# Designing a nanobody against a YlxR family protein

The target is a YlxR family protein from the Terrabacteria group, and the sequence used here may be just one domain of it.

Target sequence: MSAGRKTHGRTCIACRQVADKPELVRVVRAVDGFIHIDPSGKVNGRGAYVHPRQQCFDAAIRRRRFDHALKVRLQEDDTDKLLKDFERLKNVIEFDAHKEGDSS

The binder is a 118-residue nanobody, with this starting sequence: EVQLVESGGGLVQPGGSLRLSCAASGYILSIIWLGWYRQAPGKGREFVAAIILGRIIKYADSVKGRFTISRDNSKNTVYLQMNSLRAEDTAVYYCAAKLLTPDERLYWGQGTQVTVSS

A model of the two together, with the target as the first chain:
């Protein structure tokens, strides 16, 4: 049996590209109704996948791609939270671990 | 709150291998950066390796090709396989994590000792 189907190839909701190896981040509408970035990929709920880069995230917001994928109308508070969480995610991806160690 | 517990340290001869484990518990679904630092006596803490979003891997230059970081898909446990160990790898190894939260700080384990000696 091929292991290829088990890699869970996903399509970015913004640019519509399929990644051979997941380079996407999941955004989830959790069972409690909150919409947030799901770094684990394990939060129960309906998920959508997007590249963790500004162009894709902005396009997904602007074109209401999260609304369609998550089957919900995002409110301004939902969008504000996602943008803040995405900025934090970018900061962690760009985190210079060498500087943190040097300060100790 | 997240808790990190390291294990797998010990005494090993040069050229040997060890596998470190870091088990994360508590508020683990928000972890986006999980990795290892080390601190040799009299020196500052030095970055070793990390996994970001469970898939983006970074290494310090001093360990590339000798150390491999990996994650158990069924657990929030990260491993550091250390091969071709040298005396300069002797240090306390600390697991560290960053969460997707407003505080943006590193969380630290208590450390596990690795000693490479003939």

The site on the target includes a helical stretch (D85, R88, L89, V92, I93, F95), a loop running from P39 to V43, and nearby P22, E23, V25, I37 and P52. Numbering is sequential along each chain, rather than by an antibody scheme.

All structures and outcomes here come from computation, and none from experiment. A script chooses the substitutions, always in the binder, and each candidate is compared with the running best, which is initially the starting design.

## CDR3 and CDR2 along the target helix

Candidate 1 makes L100W in CDR3, where the leucine lies against the target's I37, P39, R88 and L89. It scores below the running best. Tryptophan keeps those partners and reaches D85, but other binder contacts disappear: I32 with L89, P102 with R88, and N73's backbone hydrogen bond to K42. The larger ring probably props neighbouring loops away from the target.

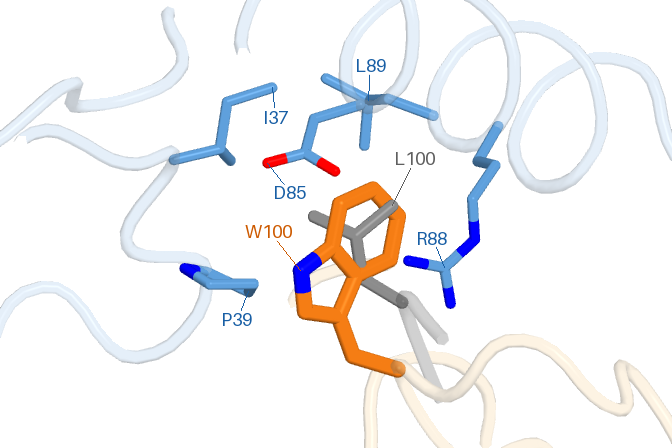
L100W beside the target's I37, P39, R88 and L89, with the old side chain gray, the new one orange and target residues blue. In every panel, a dashed line is a polar contact in that particular model; the description keeps to bonds found in a majority of the models.

Candidate 2 tries I52G in CDR2, removing a side chain that rests on the target's I93. Predicted affinity falls. The nanobody adopts a different pose, with the glycine just grazing the target's F34. Losing a hydrophobic contact while freeing the backbone may leave the loop poorly anchored.

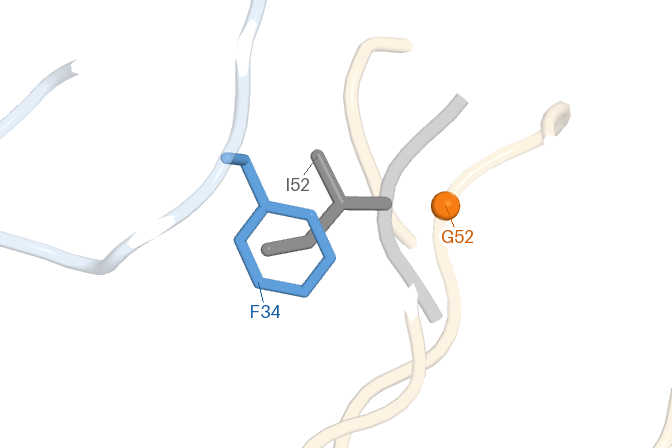
I52G and the target's F34, with the old binder laid onto the new pose.

In candidate 3, P102A replaces a CDR3 proline that leans on the target's R88. The result is about level with the running best. Alanine hardly reaches R88, which suggests that the proline's contact contributes little.

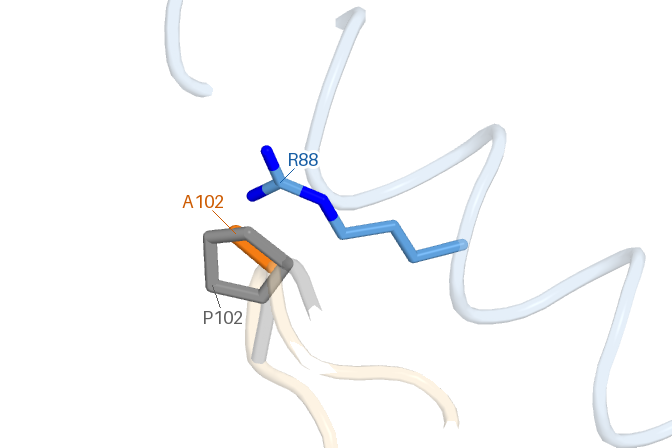
P102A near the target's R88.

Candidate 4 combines I52P, at the contact with the target's I93, and L106N, where a CDR3 leucine meets the target's F95 and E100. Predicted affinity is essentially unchanged. Proline still touches I93, while asparagine only brushes E100. The pose shifts, with binder L99 and E104 engaging R88 as the framework loses contacts with A97 and H98. Proline may do what glycine cannot by supplying a rigid, nonpolar surface, although gains and losses could also be cancelling.

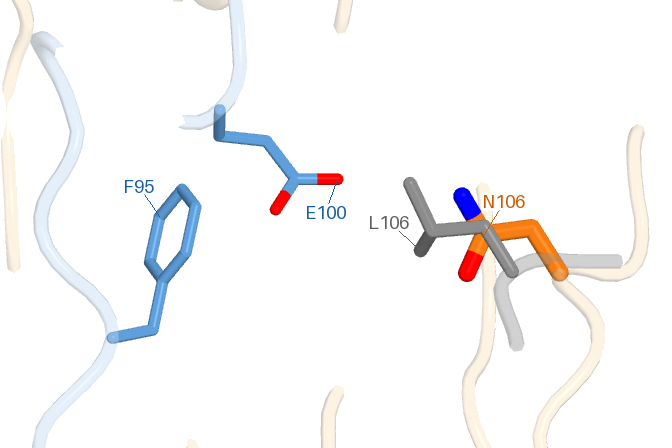
L106N with the target's F95 and E100.

## Around the target's S40 loop and P22

Candidate 5 pairs L29D in CDR1 with R55S in CDR2. L29 touches the target's S40, while R55 lies against P22 and E23 and hydrogen-bonds to the backbone of P22 and L24. The pair scores about the same as the running best. Aspartate hydrogen-bonds to S40 and touches V43, and serine retains only the interactions with P22. Both positions seem able to take a small polar side chain.

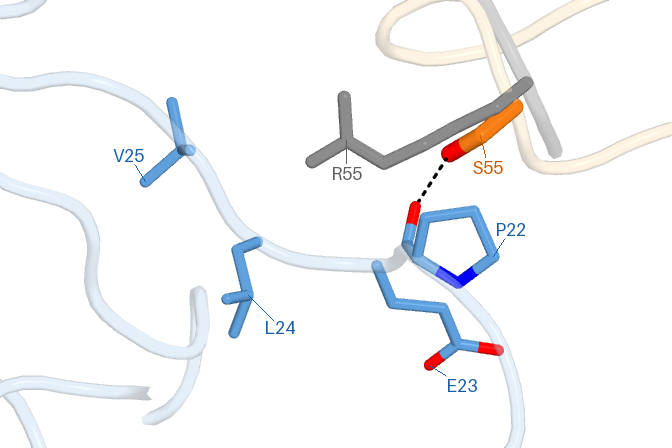
R55S alongside the target's P22, E23, L24 and V25.

Candidate 6 introduces L100N at the leucine contacting the target's I37, P39, R88 and L89. This one scores below the running best. Asparagine is similar in size but makes only faint contact with the patch. A polar amide is probably a poor partner for so much hydrocarbon surface, so with the tryptophan result, both size and hydrophobicity appear to matter here.

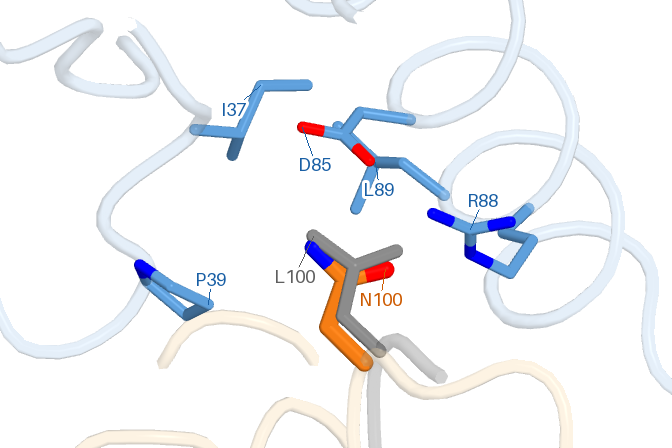
L100N among the target's I37, P39, D85, R88 and L89.

Candidate 7 makes G54K and R55S together. G54 has no consistent target contact, and R55 engages the target's P22, E23 and L24. Predicted affinity rises, and both substitutions are carried into the new running best. Lysine lies against P22 and hydrogen-bonds to the backbone of S40, while serine keeps a backbone hydrogen bond to P22. Lysine's reach is a plausible explanation, but this candidate alone cannot separate the two changes.

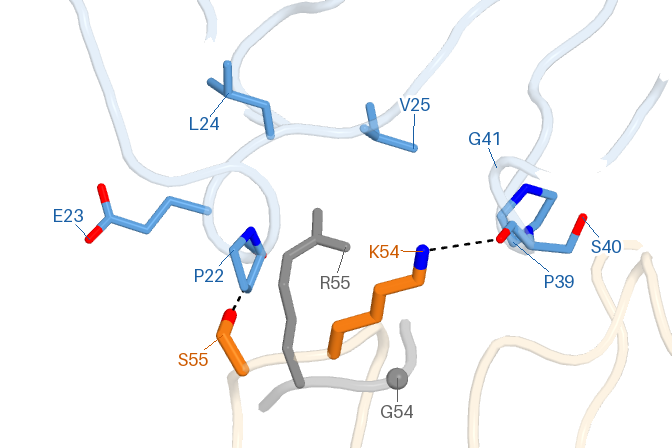
G54K and R55S near the target's P22, E23, L24 and S40.

## CDR2 and CDR1 facing L89, V92 and I93

Candidate 8 brings L53V and E104Y. In the running best, L53 of CDR2 contacts the target's P52 and L89, and E104 of CDR3 skims R88 and N91. Predicted affinity falls sharply. The pose shifts, leaving valine against I93 and tyrosine against R88, while binder W33 loses F95 and Y37 loses A97. Valine may be too short to reach leucine's partners, but removing a negative charge near R88 could also be responsible.

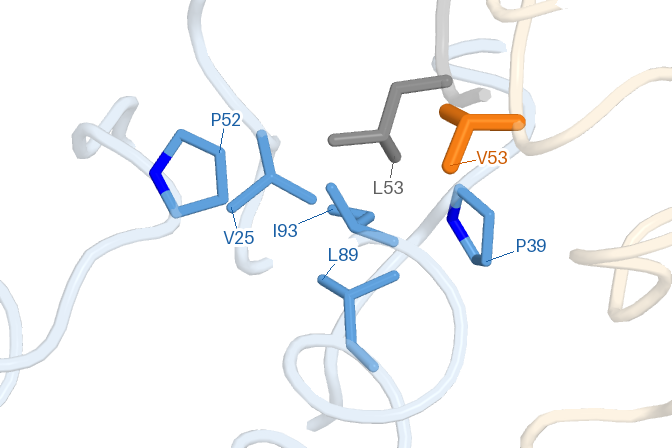
L53V with the target's V25, P39, P52, L89 and I93.

Candidate 9 is I56R, at a CDR2 residue in light contact with the target's I93. It scores below the running best. Arginine only grazes the target's P52, and binder K54 gains a contact with S40. These small changes don't explain the drop well, though a long, charged side chain may be ill-suited to the edge of a hydrophobic patch.

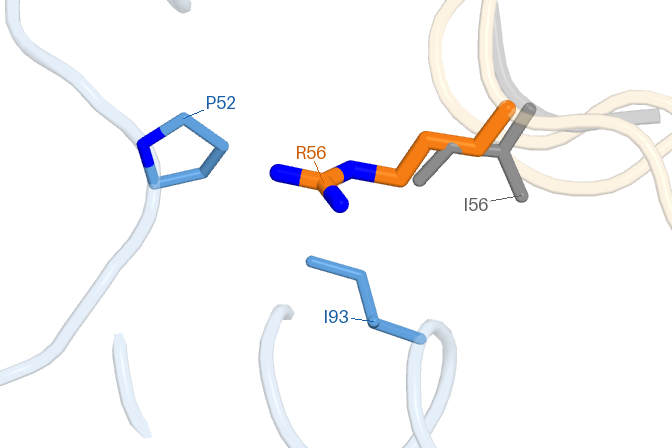
I56R near the target's P52 and I93.

With candidate 10, W33L shrinks a CDR1 side chain that covers the target's V92 and F95. It scores above the running best and takes its place. Leucine keeps only V92, and framework contacts with A97 and H98 disappear. However, binder F47 now meets F95, I52 reaches V92, and L53 touches P39. The likely reason for the gain is that removing the bulky ring lets its neighbours settle closer to the target.

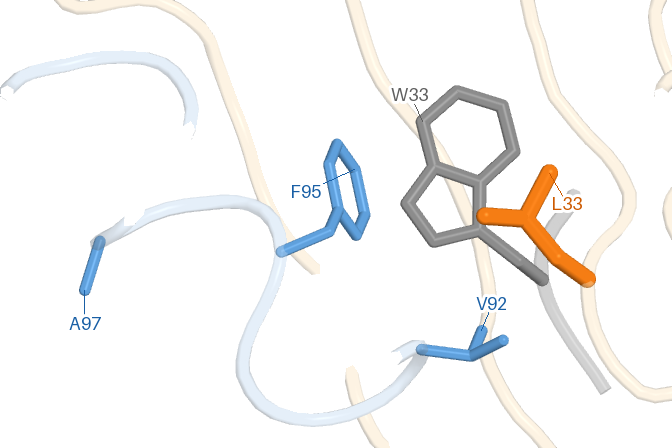
W33L beside the target's V92, F95 and A97.

Candidate 11 applies I52G and I56G. By now I52 contacts the target's V92, I93 and F95, and I56 rests on I93. Predicted affinity falls a long way. No reliable bound arrangement emerges, so there are no new contacts to interpret. Stripping both side chains presumably removes much of CDR2's hydrophobic face and makes the loop more flexible.

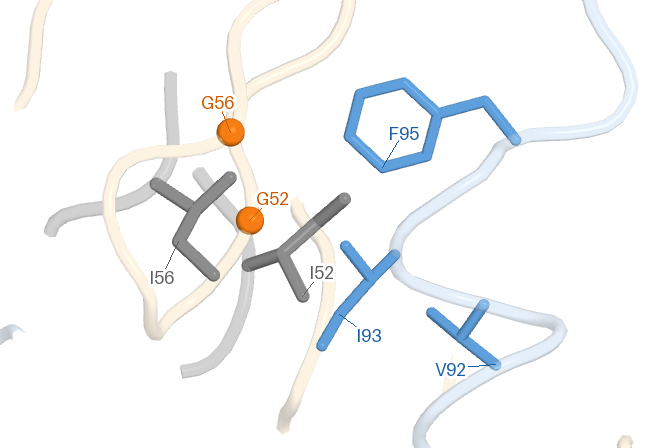
I52G and I56G with the target's V92, I93 and F95.

Candidate 12 couples L53N with E104D. L53 sits against the target's V25, P39 and L89, and E104 now forms a salt bridge with R88. The pair scores far below the running best. Asparagine retains only L89, and aspartate has no lasting target contact. The amide probably suits this nonpolar patch badly, and the shorter acid seems unable to reach R88; either could account for the loss.

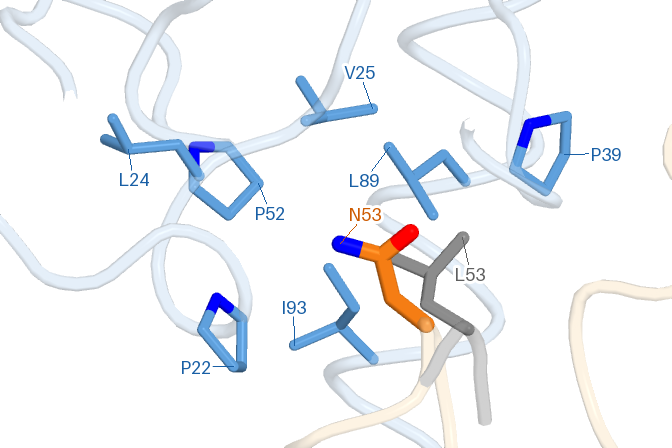
L53N among target residues including V25, P39 and L89.

Candidate 13 changes CDR1 with L29D and I32V. L29 touches the target's S40, and I32 meets P39, L89 and V92. Predicted affinity holds steady, and the running best stays. Valine keeps all of isoleucine's partners, while aspartate hydrogen-bonds to S40 through both side chain and backbone and touches V43. Those bonds may merely replace ones that the groups would otherwise make with water.

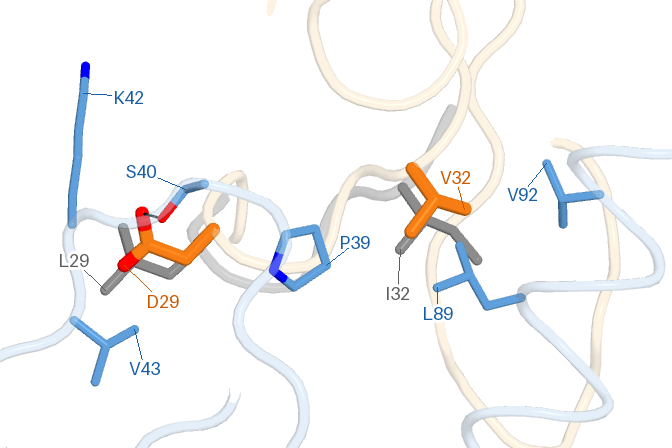
L29D and I32V near the target's P39, S40, V43, L89 and V92.

Candidate 14 makes L53G alone, removing the side chain that contacts the target's V25, P39 and L89. The fall in predicted affinity is large. Glycine makes no stable contact with the target. This isolates position 53 as important, probably because leucine fills the space between those hydrophobic residues. It also makes the earlier valine and asparagine plausible contributors to their candidates' losses.

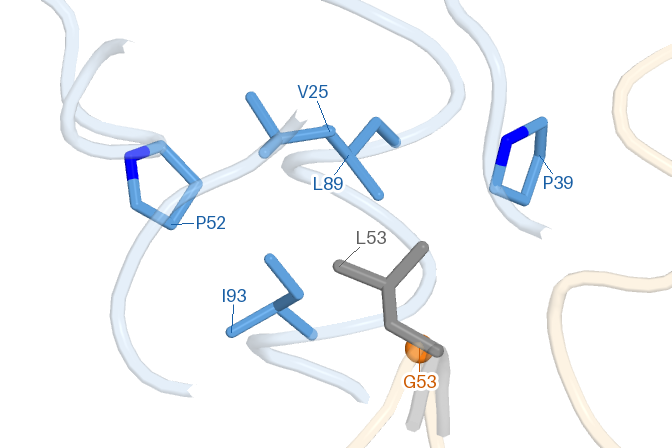
L53G with the target's V25, P39, P52, L89 and I93.

Candidate 15 joins L33I to I52G. Both original residues touch the target's V92, and I52 also reaches I93 and F95. It lands far below the running best. The modelled complex is too uncertain to assign contacts. Since I52G already lowers predicted affinity by itself in the starting design, this says little about isoleucine at position 33.

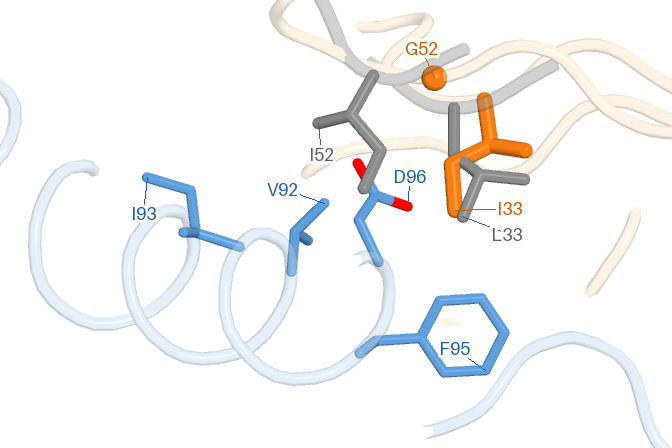
L33I and I52G by the target's V92, I93, F95 and D96.

## CDR1 and CDR2 from S40 and V92 to P22

Candidate 16 carries L29K and L33D, replacing leucines that touch the target's S40 and V92, respectively. Predicted affinity falls steeply. The prediction does not settle on a dependable pose. Burying aspartate against V92 would be costly, and lysine at position 29 could be repelled by the target's nearby K42, but neither effect is isolated.

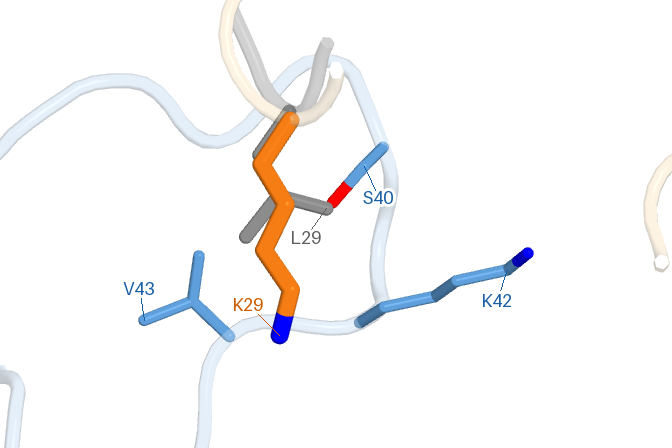
L29K near the target's S40, K42 and V43, with the variant laid onto the earlier design's pose.

Candidate 17 tests L33V, again at the contact with the target's V92. Valine scores below leucine. It still touches V92, but binder L100 loses its contact with R88. A shorter side chain, branched next to the backbone, may support the surrounding packing less well. Of the residues compared directly here, leucine seems the best fit, between bulky tryptophan and small valine.

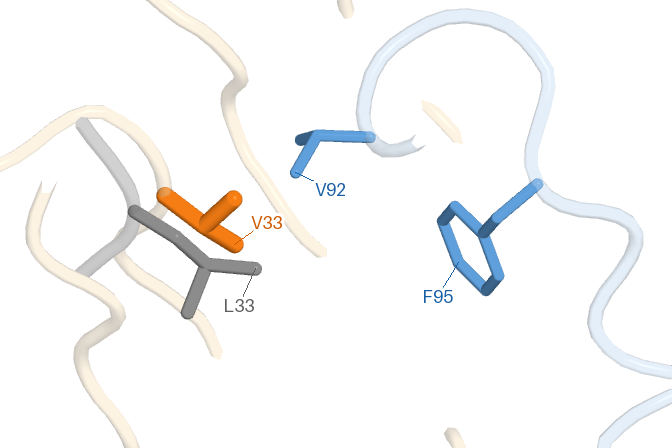
L33V beside the target's V92 and F95.

Candidate 18 makes S55R, restoring the original arginine where serine touches the target's P22. Predicted affinity stays about the same. Arginine adds contact with E23, and binder L53 trades P39 for I93. Position 55 therefore looks tolerant, which points to G54K as the likelier source of candidate 7's gain.

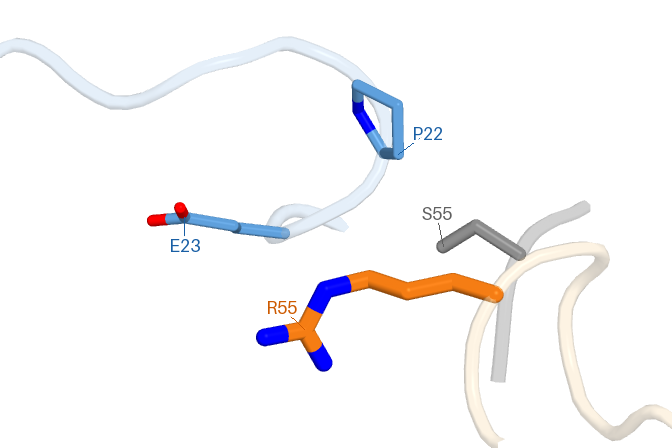
S55R next to the target's P22 and E23.

## The resulting interface

The overall best is candidate 10, which carries W33L, G54K and R55S. It scores far above the starting design, with moderate confidence in its predicted interface.

Final sequence: EVQLVESGGGLVQPGGSLRLSCAASGYILSIILLGWYRQAPGKGREFVAAIILKSIIKYADSVKGRFTISRDNSKNTVYLQMNSLRAEDTAVYYCAAKLLTPDERLYWGQGTQVTVSS

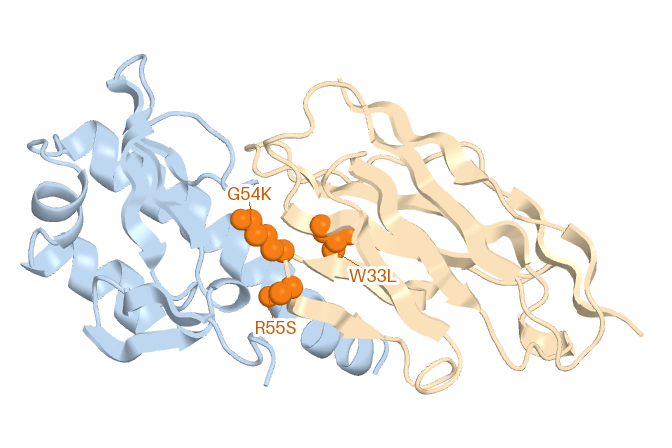
The final complex, with the target pale blue, the binder pale orange and side chains that differ from the start shown as orange spheres.

The predictions favor medium-sized hydrophobic side chains over the target's V25, I37, P39, L89, V92, I93 and F95. In the binder, that means leucine at 53 against V25, P39 and L89, leucine at 100 against I37, P39, R88 and L89, and leucine at 33 against V92. Position 52 needs a nonpolar side chain facing I93: isoleucine serves, and proline is tolerated in one paired change. I32, F47 and I56 extend this surface.

Around that core, the predictions favor lysine at 54, although it has no steady contact in the final model, so its role is uncertain. E104's salt bridge to R88 and the hydrogen bonds from K58 to I93 and N73 to K42 are present but never tested alone. Positions 55 and 102 allow more freedom, as does 29, at least for aspartate.

The predictions argue against glycine at 52 or 53, tryptophan at 33 or 100, valine at 33, asparagine at 100 and arginine at 56. Polar or charged residues at 33 and 53 also look risky, though they appear only in paired changes. Overall, the models favor hydrophobic side chains that fill their own space and leave their neighbours room to reach the target.